User: The target is the DNA-binding domain-containing protein of the bacterial methylated-DNA-[protein]-cysteine S-methyltransferase family, and the starting design is a 75-residue minibinder.

Target: MDFSNGESGKGIFETILDVVRSIPCGHVATYGQIAEKVGTPNARLVGYALSGVNSRYDDVPWHRVINRLGKISVRPSGGMYLQKELLISEGIRFDSEGRVDLEKYGWCVSL

Starting design: MSRLERLRAEFRRKYEEFLRVMRRIARTDPRLARGNMRDMQFLMQEAKEAKTEEDKEEVLEAAIAEMEEVIRRAR

Here is the predicted structure of the unmutated complex.
């Protein structure tokens, strides 16, 4: 699948985005889970790939990726409030400490 | 030499090797070479736009590590 102007490139960022697209509605995955699925030891790349996603990548559910504590990460674009609203609209609940229950909502995918 | 200066020097050296590997990969898998180049260009821009030296160092470290991984896989 092509992410820009009809040209395609095949690198780690496109691989990350493909895995993120696979997260079903109503579920979440951690940055580490995405890194494991793509086979990179460098989980920071997941964050960089998602920071490059904006409104022009409306087919990537970036909002479904959260940190290992079950919390929304601060984004440079200031999208933290929007991310929470999107997750709530999908039926995900946050506890009193702002955490998502990863056992209940986690993307549980066999290898 | 500051940590940032050291990381910049390391990045430049690794980038030369990365480009050689990308030219080799492009002969048989041009989409992979293009994707790797695009990803690295994005990381270089992130480093340029970083607001603090610490943030810039983190991006450079991630970029160097990714180039090392790409080079290793190409062997």
């Amino acid at each position: 699948m092509d992410f820009s102007n009809g040209e395609s490139g095949k690198g780690i960022f496109e691989t990350i985005l493909d895995v993120v697209r696979s997260i079903p509605c109503g579920h979440v995955a951690t940055y580490g889970q995405i890194a494991e699925k793509v086979g990179t030891p460098n989980a920071r790349l997941v964050g960089y790939a998602l920071s490059g996603v904006n409104s022009r990548y409306d087919d990537v559910p970036w909002h479904r990726v959260i940190n290992r504590l079950g919390k929304i990460s601060v984004r440079p674009s200031g999208g933290m409030y929007l991310q929470k609203e999107l997750l709530i609209s999908e039926g995900i609940r946050f506890d009193s400490e702002g955490r998502v229950d990863l056992e209940k909502y986690g993307w549980c995918v066999s290898l | 030499m500051s940590r940032l200066e050291r990381l910049r020097a390391e990045f430049r050296r690794k980038y030369e090797e990365f480009l050689r590997v990308m030219r080799r990969i492009a002969r048989t898998d041009p989409r992979l070479a293009r994707g790797n180049m695009r990803d690295m260009q994005f990381l270089m821009q992130e480093a340029k736009e970083a607001k603090t030296e610490e943030d810039k160092e983190e991006v450079l470290e991630a970029a160097i590590a990714e180039m090392e991984e790409v080079i290793r896989r190409a062997r």

How does it sit?

Advisor: The structures and binding outcomes here are all predicted, not measured. On binder helix 2, F42 and L43 lie against target F13 and Y48, while D39 hydrogen-bonds to the backbone of target I12 and F13. On binder helix 3, V59 meets target Y48, E61 forms a salt bridge with target R44, and E66 rests on target I12 and L45.

User: In the first round, is E10K with E58D and E66M a gain or a loss for binding?

Advisor: A predicted wash, so the start remains the current lead. The binder shifts, and M66 meets target I12 and F13 where glutamate met I12 and L45. Binder F42 leaves target F13 and Y48, which may offset the new contacts. Neither K10 nor D58 steadily touches the target.

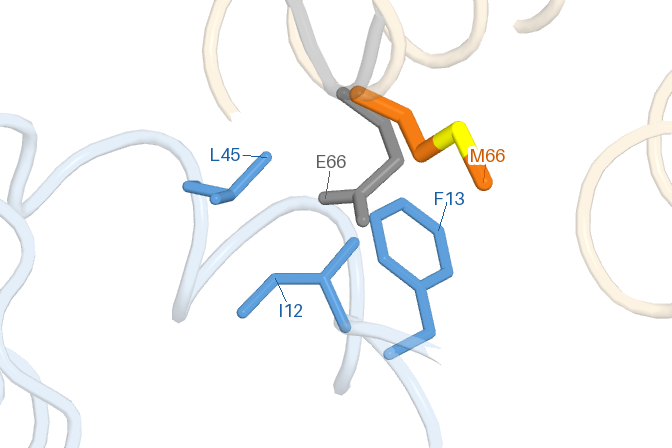
E66M near target I12, F13 and L45, with the old binder laid onto the new pose, the old side chain gray, the new orange and target residues blue. Here and below, any dashes link polar atoms that lie close in one sampled model; the text goes by what most predictions agree on, which may be fewer bonds.

User: Does E46D with A65R gain or lose affinity?

Advisor: It loses a great deal of predicted affinity. Binder E46 and A65 only graze target S51 and N42 beforehand, and the variant has no reliable placement. A bulky arginine may not fit where alanine sat, but neither change is tested alone.

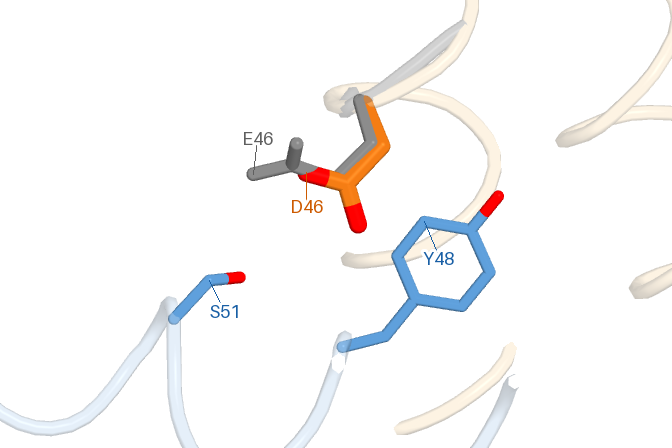
E46D near target Y48 and S51, with the variant laid onto the earlier pose.

User: How would you categorise E46K, E58D and E69L together?

Advisor: Affinity-enhancing in the prediction, and all three enter the current lead. Binder K46 turns a faint contact with target S51 into a hydrogen bond. The shorter D58 nestles against target R44 and forms a salt bridge, where glutamate hardly touched it. L69 begins to brush target G39, T40 and P41. Any of these could contribute.

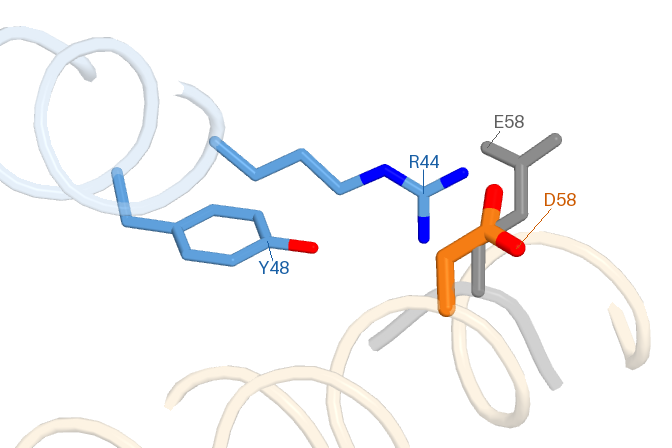
E58D beside target R44 and Y48.

User: Following G35A and V70A, how does the binder compare with the current lead?

Advisor: It is predicted to bind better, and both changes carry forward. Binder A35 skims target G9 and G11 as glycine did, and A70 just reaches target I12. The binder resettles, bringing its A62 onto target L45 and Y48 while K46 loses its hydrogen bond. Alanine may steady helix 2, or the smaller residue at 70 may let helix 3 sit closer.

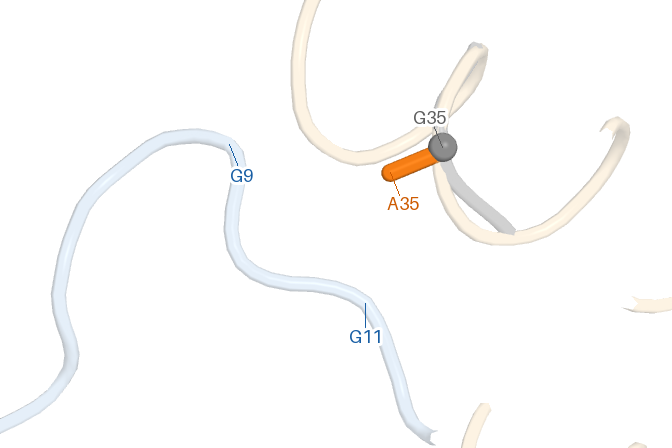
G35A near target G9 and G11, with the old binder laid onto the new pose.

User: In your view, is L32R a gain or a loss?

Advisor: A predicted loss. Binder L32 lies against target loop residues G9 and K10, whereas arginine only grazes S8 and G9. The pose moves, and binder D39 loses its bond to the target F13 backbone. That rearrangement may matter more than the charge itself.

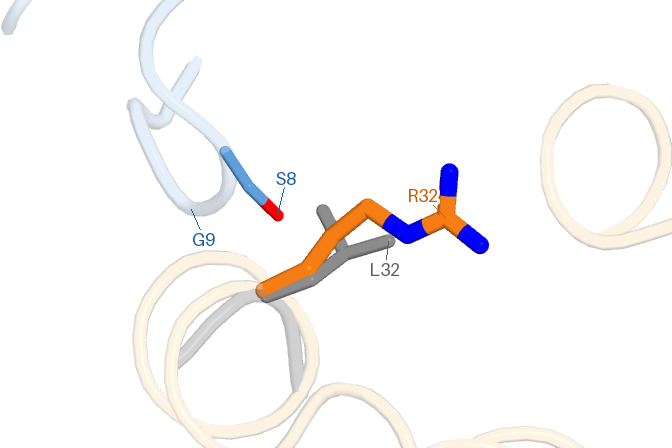
L32R near target S8 and G9, with the old binder laid onto the new pose.

User: Tell me whether N36R with D39V gains or loses affinity.

Advisor: Computed affinity falls sharply, and no dependable pose emerges. In the current lead, binder N36 hydrogen-bonds to the target backbone at I12, and D39 at I12 and F13. Valine's side chain cannot make such bonds, and arginine may be too long for the spot, but their effects cannot be separated.

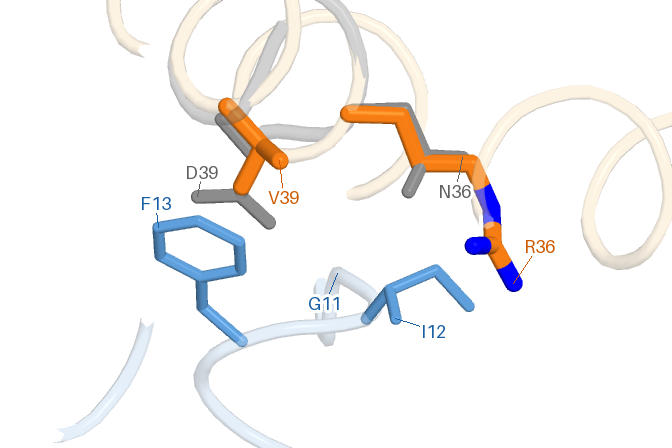
D39V and N36R near target G11, I12 and F13, with the variant laid onto the earlier pose.

User: Categorise E66M on its own.

Advisor: It is modelled as affinity-enhancing and joins the current lead. Binder M66 touches target I12 and L45, just as glutamate did. The likely benefit is removing a charge from a greasy patch, where it is costly to shield from water. The first round included this change without a gain, but with other changes and in another background.

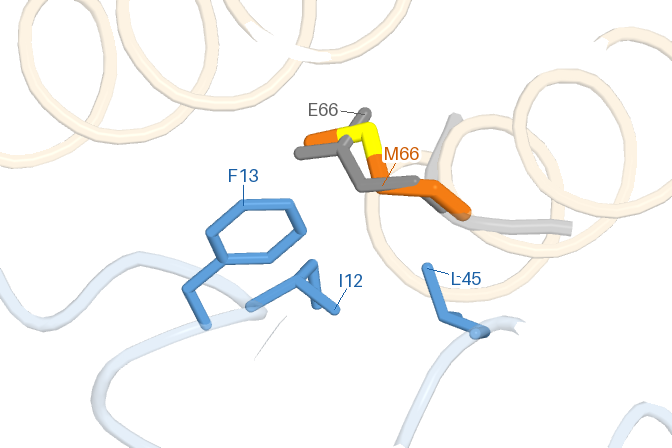
E66M beside target I12, F13 and L45.

User: With L32R made on this current lead, how does binding compare?

Advisor: It is predicted to be comparable, so leucine stays. Either side chain rests on target G9, and binder D29 adds a hydrogen bond to that residue's backbone. The earlier penalty for arginine apparently depends on the surrounding design.

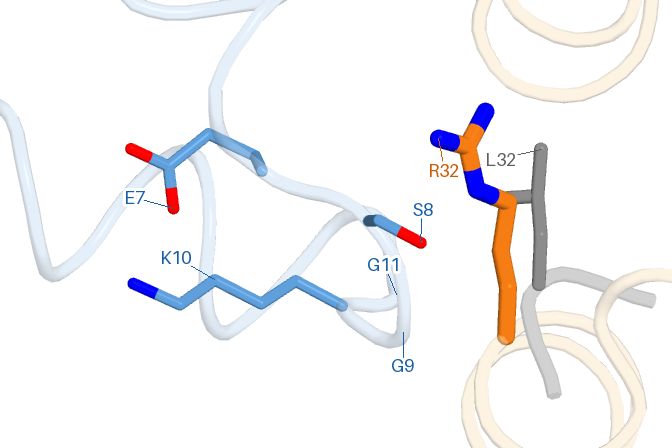
L32R beside target E7, S8, G9, K10 and G11.

User: Is L32F with D39G a gain or a loss?

Advisor: Seemingly neither, by the prediction, and neither is kept. Binder F32 only skims target G9 and K10. G39 gives up aspartate's bonds to the target backbone, while binder M66 gains contact with target F13. Those bonds therefore look dispensable here, perhaps because the new packing compensates.

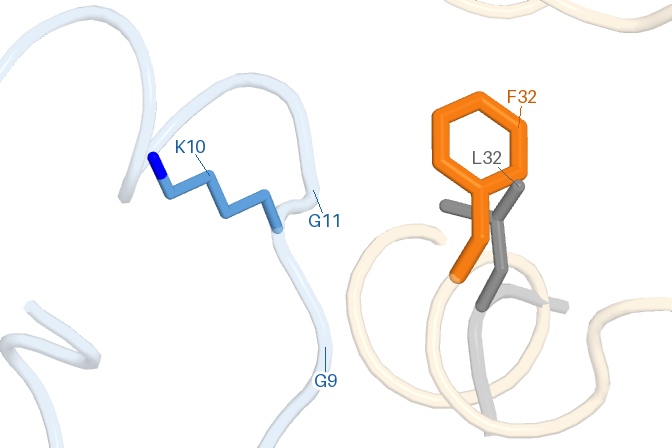
L32F beside target G9, K10 and G11.

User: Does R31Y with A62L gain or lose affinity?

Advisor: It is expected to lose heavily. Binder position 31 makes only glancing contact either way. L62 keeps alanine's partners, target L45 and Y48, and adds R44, but hydrogen bonds from binder N36 to target I12 and binder E61 to target N42 disappear. Leucine may wedge the surfaces apart, though it is not tested alone.

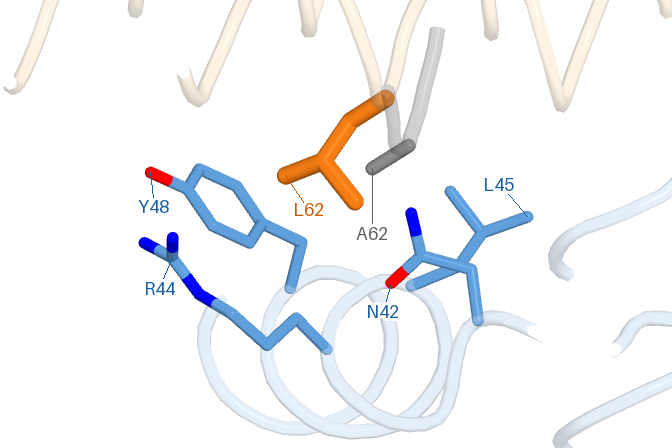
A62L among target N42, R44, L45 and Y48.

User: Which category fits E61L with R73H?

Advisor: Affinity-neutral as modelled, so the current lead stands. Binder position 61 keeps its backbone hydrogen bond with target N42, which evidently needs no glutamate. H73, like arginine, lightly touches target I12 and T15, and also brushes V38.

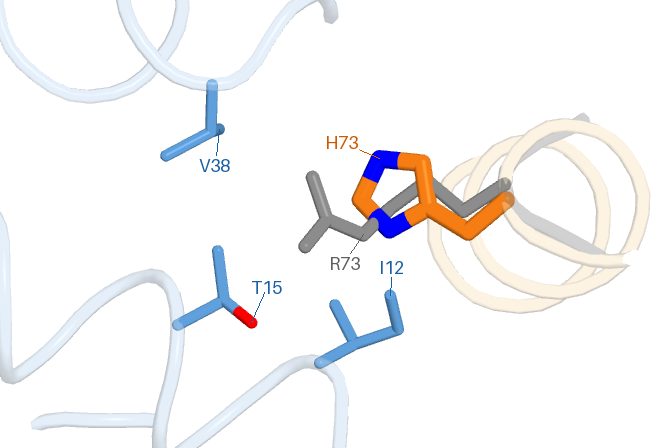
R73H near target I12, T15 and V38.

User: After F11A and M40S, how does the binder compare?

Advisor: Predicted binding is comparable, and neither change is adopted. Neither binder position has a lasting target contact before or after. Trimming large hydrophobic residues could affect the binder's own stability, which this result does not settle.

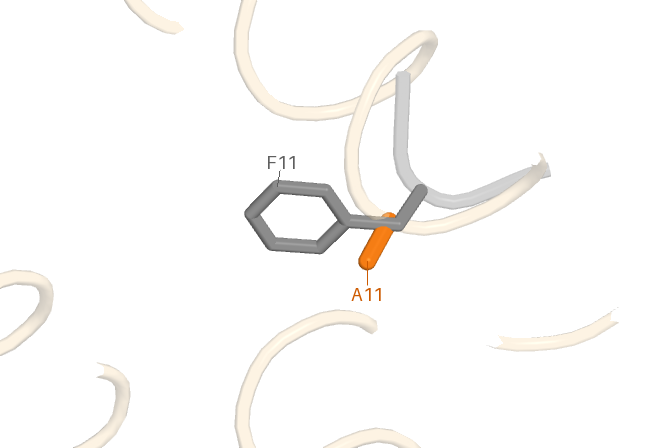
F11A, with no target residue close enough to be drawn.

User: Would you call F42Q with L43Y a gain or a loss?

Advisor: A large predicted loss. Binder F42 and L43 both cover target F13 and Y48. Afterwards, Q42 scarcely reaches F13, and Y43 lies on target L45 and Y48, hydrogen-bonding to the L45 backbone. The new bond seems poor compensation for uncovering F13, and binder L32, N36 and A70 lose contacts too.

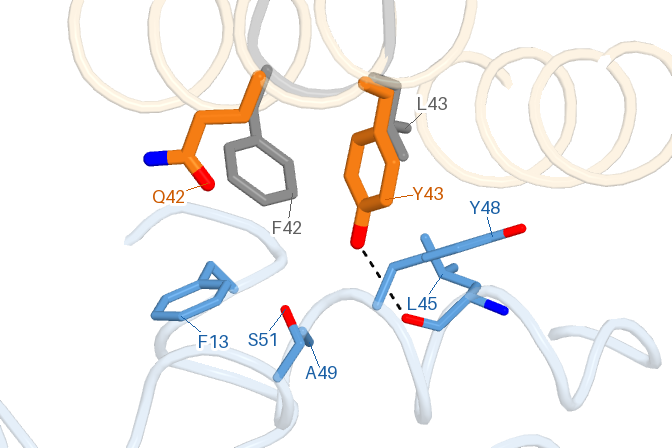
L43Y and F42Q near target F13, L45, Y48, A49 and S51.

User: Tell me whether D29E with V59I gains or loses affinity.

Advisor: Neither; computed affinity is about the same, and the current lead stays. Binder I59 rests on target Y48 as valine did, a conservative hydrophobic swap. In the binder's loop, E29 gives up only faint contact with target S8 and G9.

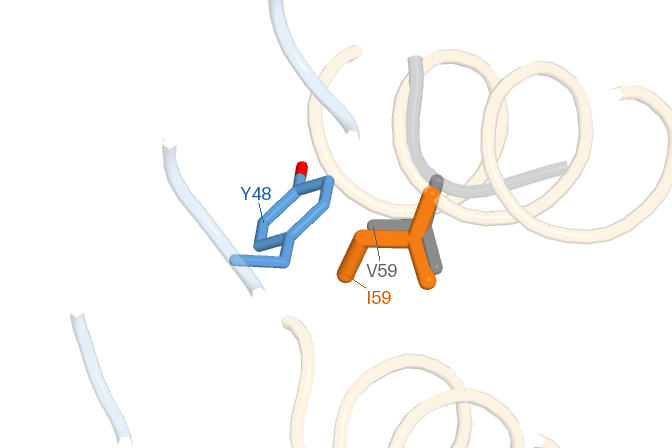
V59I beside target Y48.

User: Categorise L32M, L69Y and A70L together.

Advisor: Affinity-neutral in the prediction, so none is kept. Binder M32 and L70 reach target F3, but position 70 leaves target I12. Y69 retains leucine's contacts with target I12, V38 and G39 while dropping T40. The changes appear to trade one set of contacts for another.

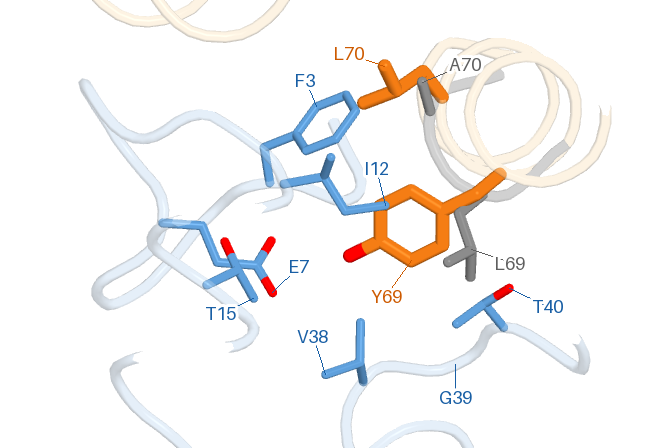
L69Y and A70L near target F3, I12, V38, G39 and T40.

User: Following D58E and M66N, how does binding compare?

Advisor: It is modelled as comparable, leaving the current lead in place. Binder E58 keeps the salt bridge to target R44 and adds a hydrogen bond to target Y48. N66 still lies on target I12 and L45. This suggests that being uncharged matters more at 66 than being methionine, although E58 could be masking a cost.

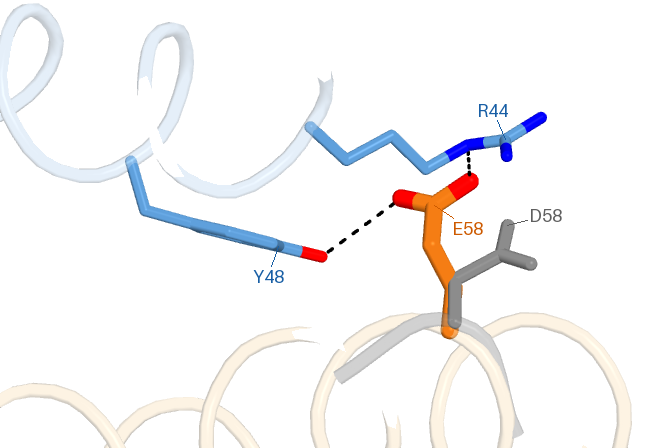
D58E beside target R44 and Y48.

User: Is D39F with E61V and L69P a gain or a loss?

Advisor: A steep loss in predicted binding. Binder F39 replaces backbone hydrogen bonds with packing against target F13, L45 and A49. The pose shifts, binder F42 comes off target F13 and Y48, and V61 barely reaches target N42. P69 loses all of leucine's contacts and may distort helix 3. The blame cannot be assigned to one change.

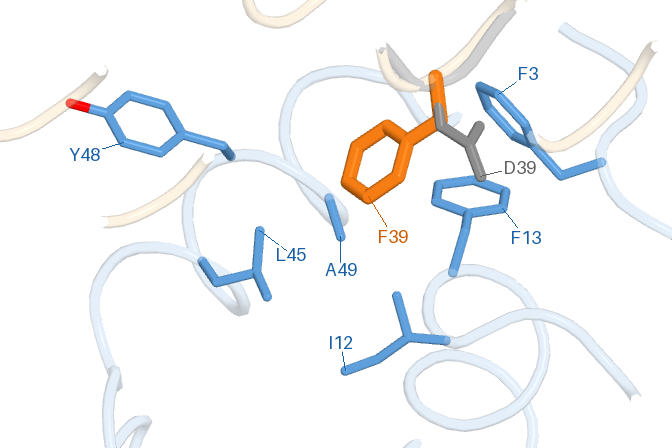
D39F near target F13, L45, Y48 and A49, with the old binder laid onto the new pose.

User: Does L69D gain or lose affinity?

Advisor: It loses predicted affinity. Binder L69 spans target I12, V38, G39 and T40, while aspartate reaches only I12. Binder N36 and A70 also lose their hold on target I12. A short, charged side chain probably covers this largely nonpolar patch poorly.

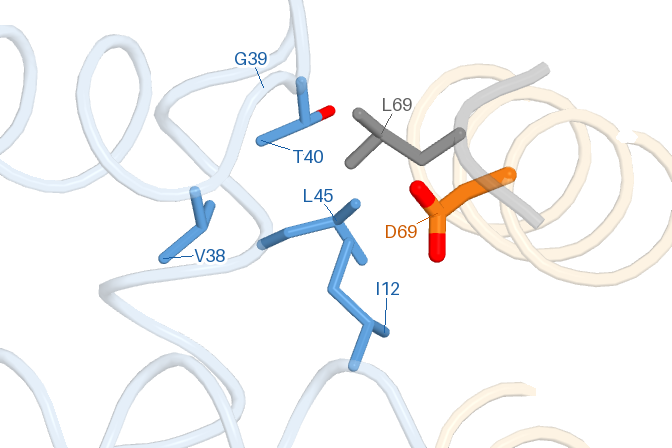
L69D near target I12, V38, G39, T40 and L45.

User: Which design is best overall, and what does this target want?

Advisor: The best carries G35A, E46K, E58D, E66M, E69L and V70A. It is predicted to bind far better than the start, with a confidently modelled interface.

Final design: MSRLERLRAEFRRKYEEFLRVMRRIARTDPRLARANMRDMQFLMQKAKEAKTEEDKEDVLEAAIAMMELAIRRAR

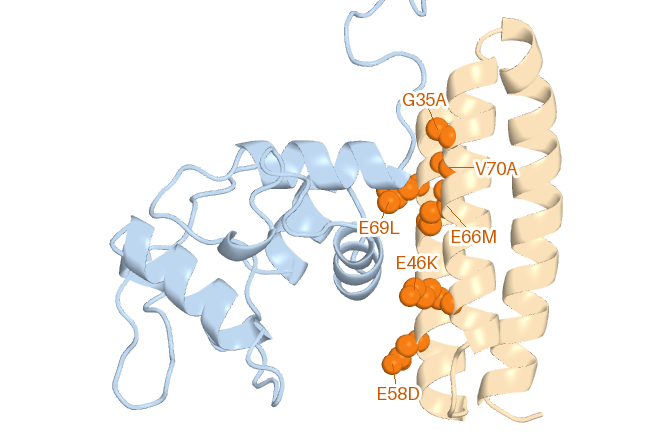
The whole final complex, with the target pale blue, the binder pale orange and side chains that differ from the start as orange spheres.

The predictions favor nonpolar cover over target I12, F13, L45 and Y48. Binder F42 and L43 cover F13 and Y48, helped at Y48 by valine or isoleucine at 59. Further along helix 3, they favor small alanines at 62 and 65, an uncharged residue such as methionine at 66, and a sizeable, largely nonpolar one such as leucine at 69.

Around that patch, an acidic residue at binder 58 pairs with target R44. Binder N36 and D39 hydrogen-bond to the target backbone, although a variant with glycine at 39 holds its own. Binder positions 29, 61 and 73 appear more permissive.

The clearest thing to avoid is negative charge at binder 66 or 69, since single changes isolate both. With less certainty, because they come in combinations, the predictions also disfavor bulk at 62 or 65, more polar replacements at 42 and 43, valine or phenylalanine at 39, and proline within helix 3.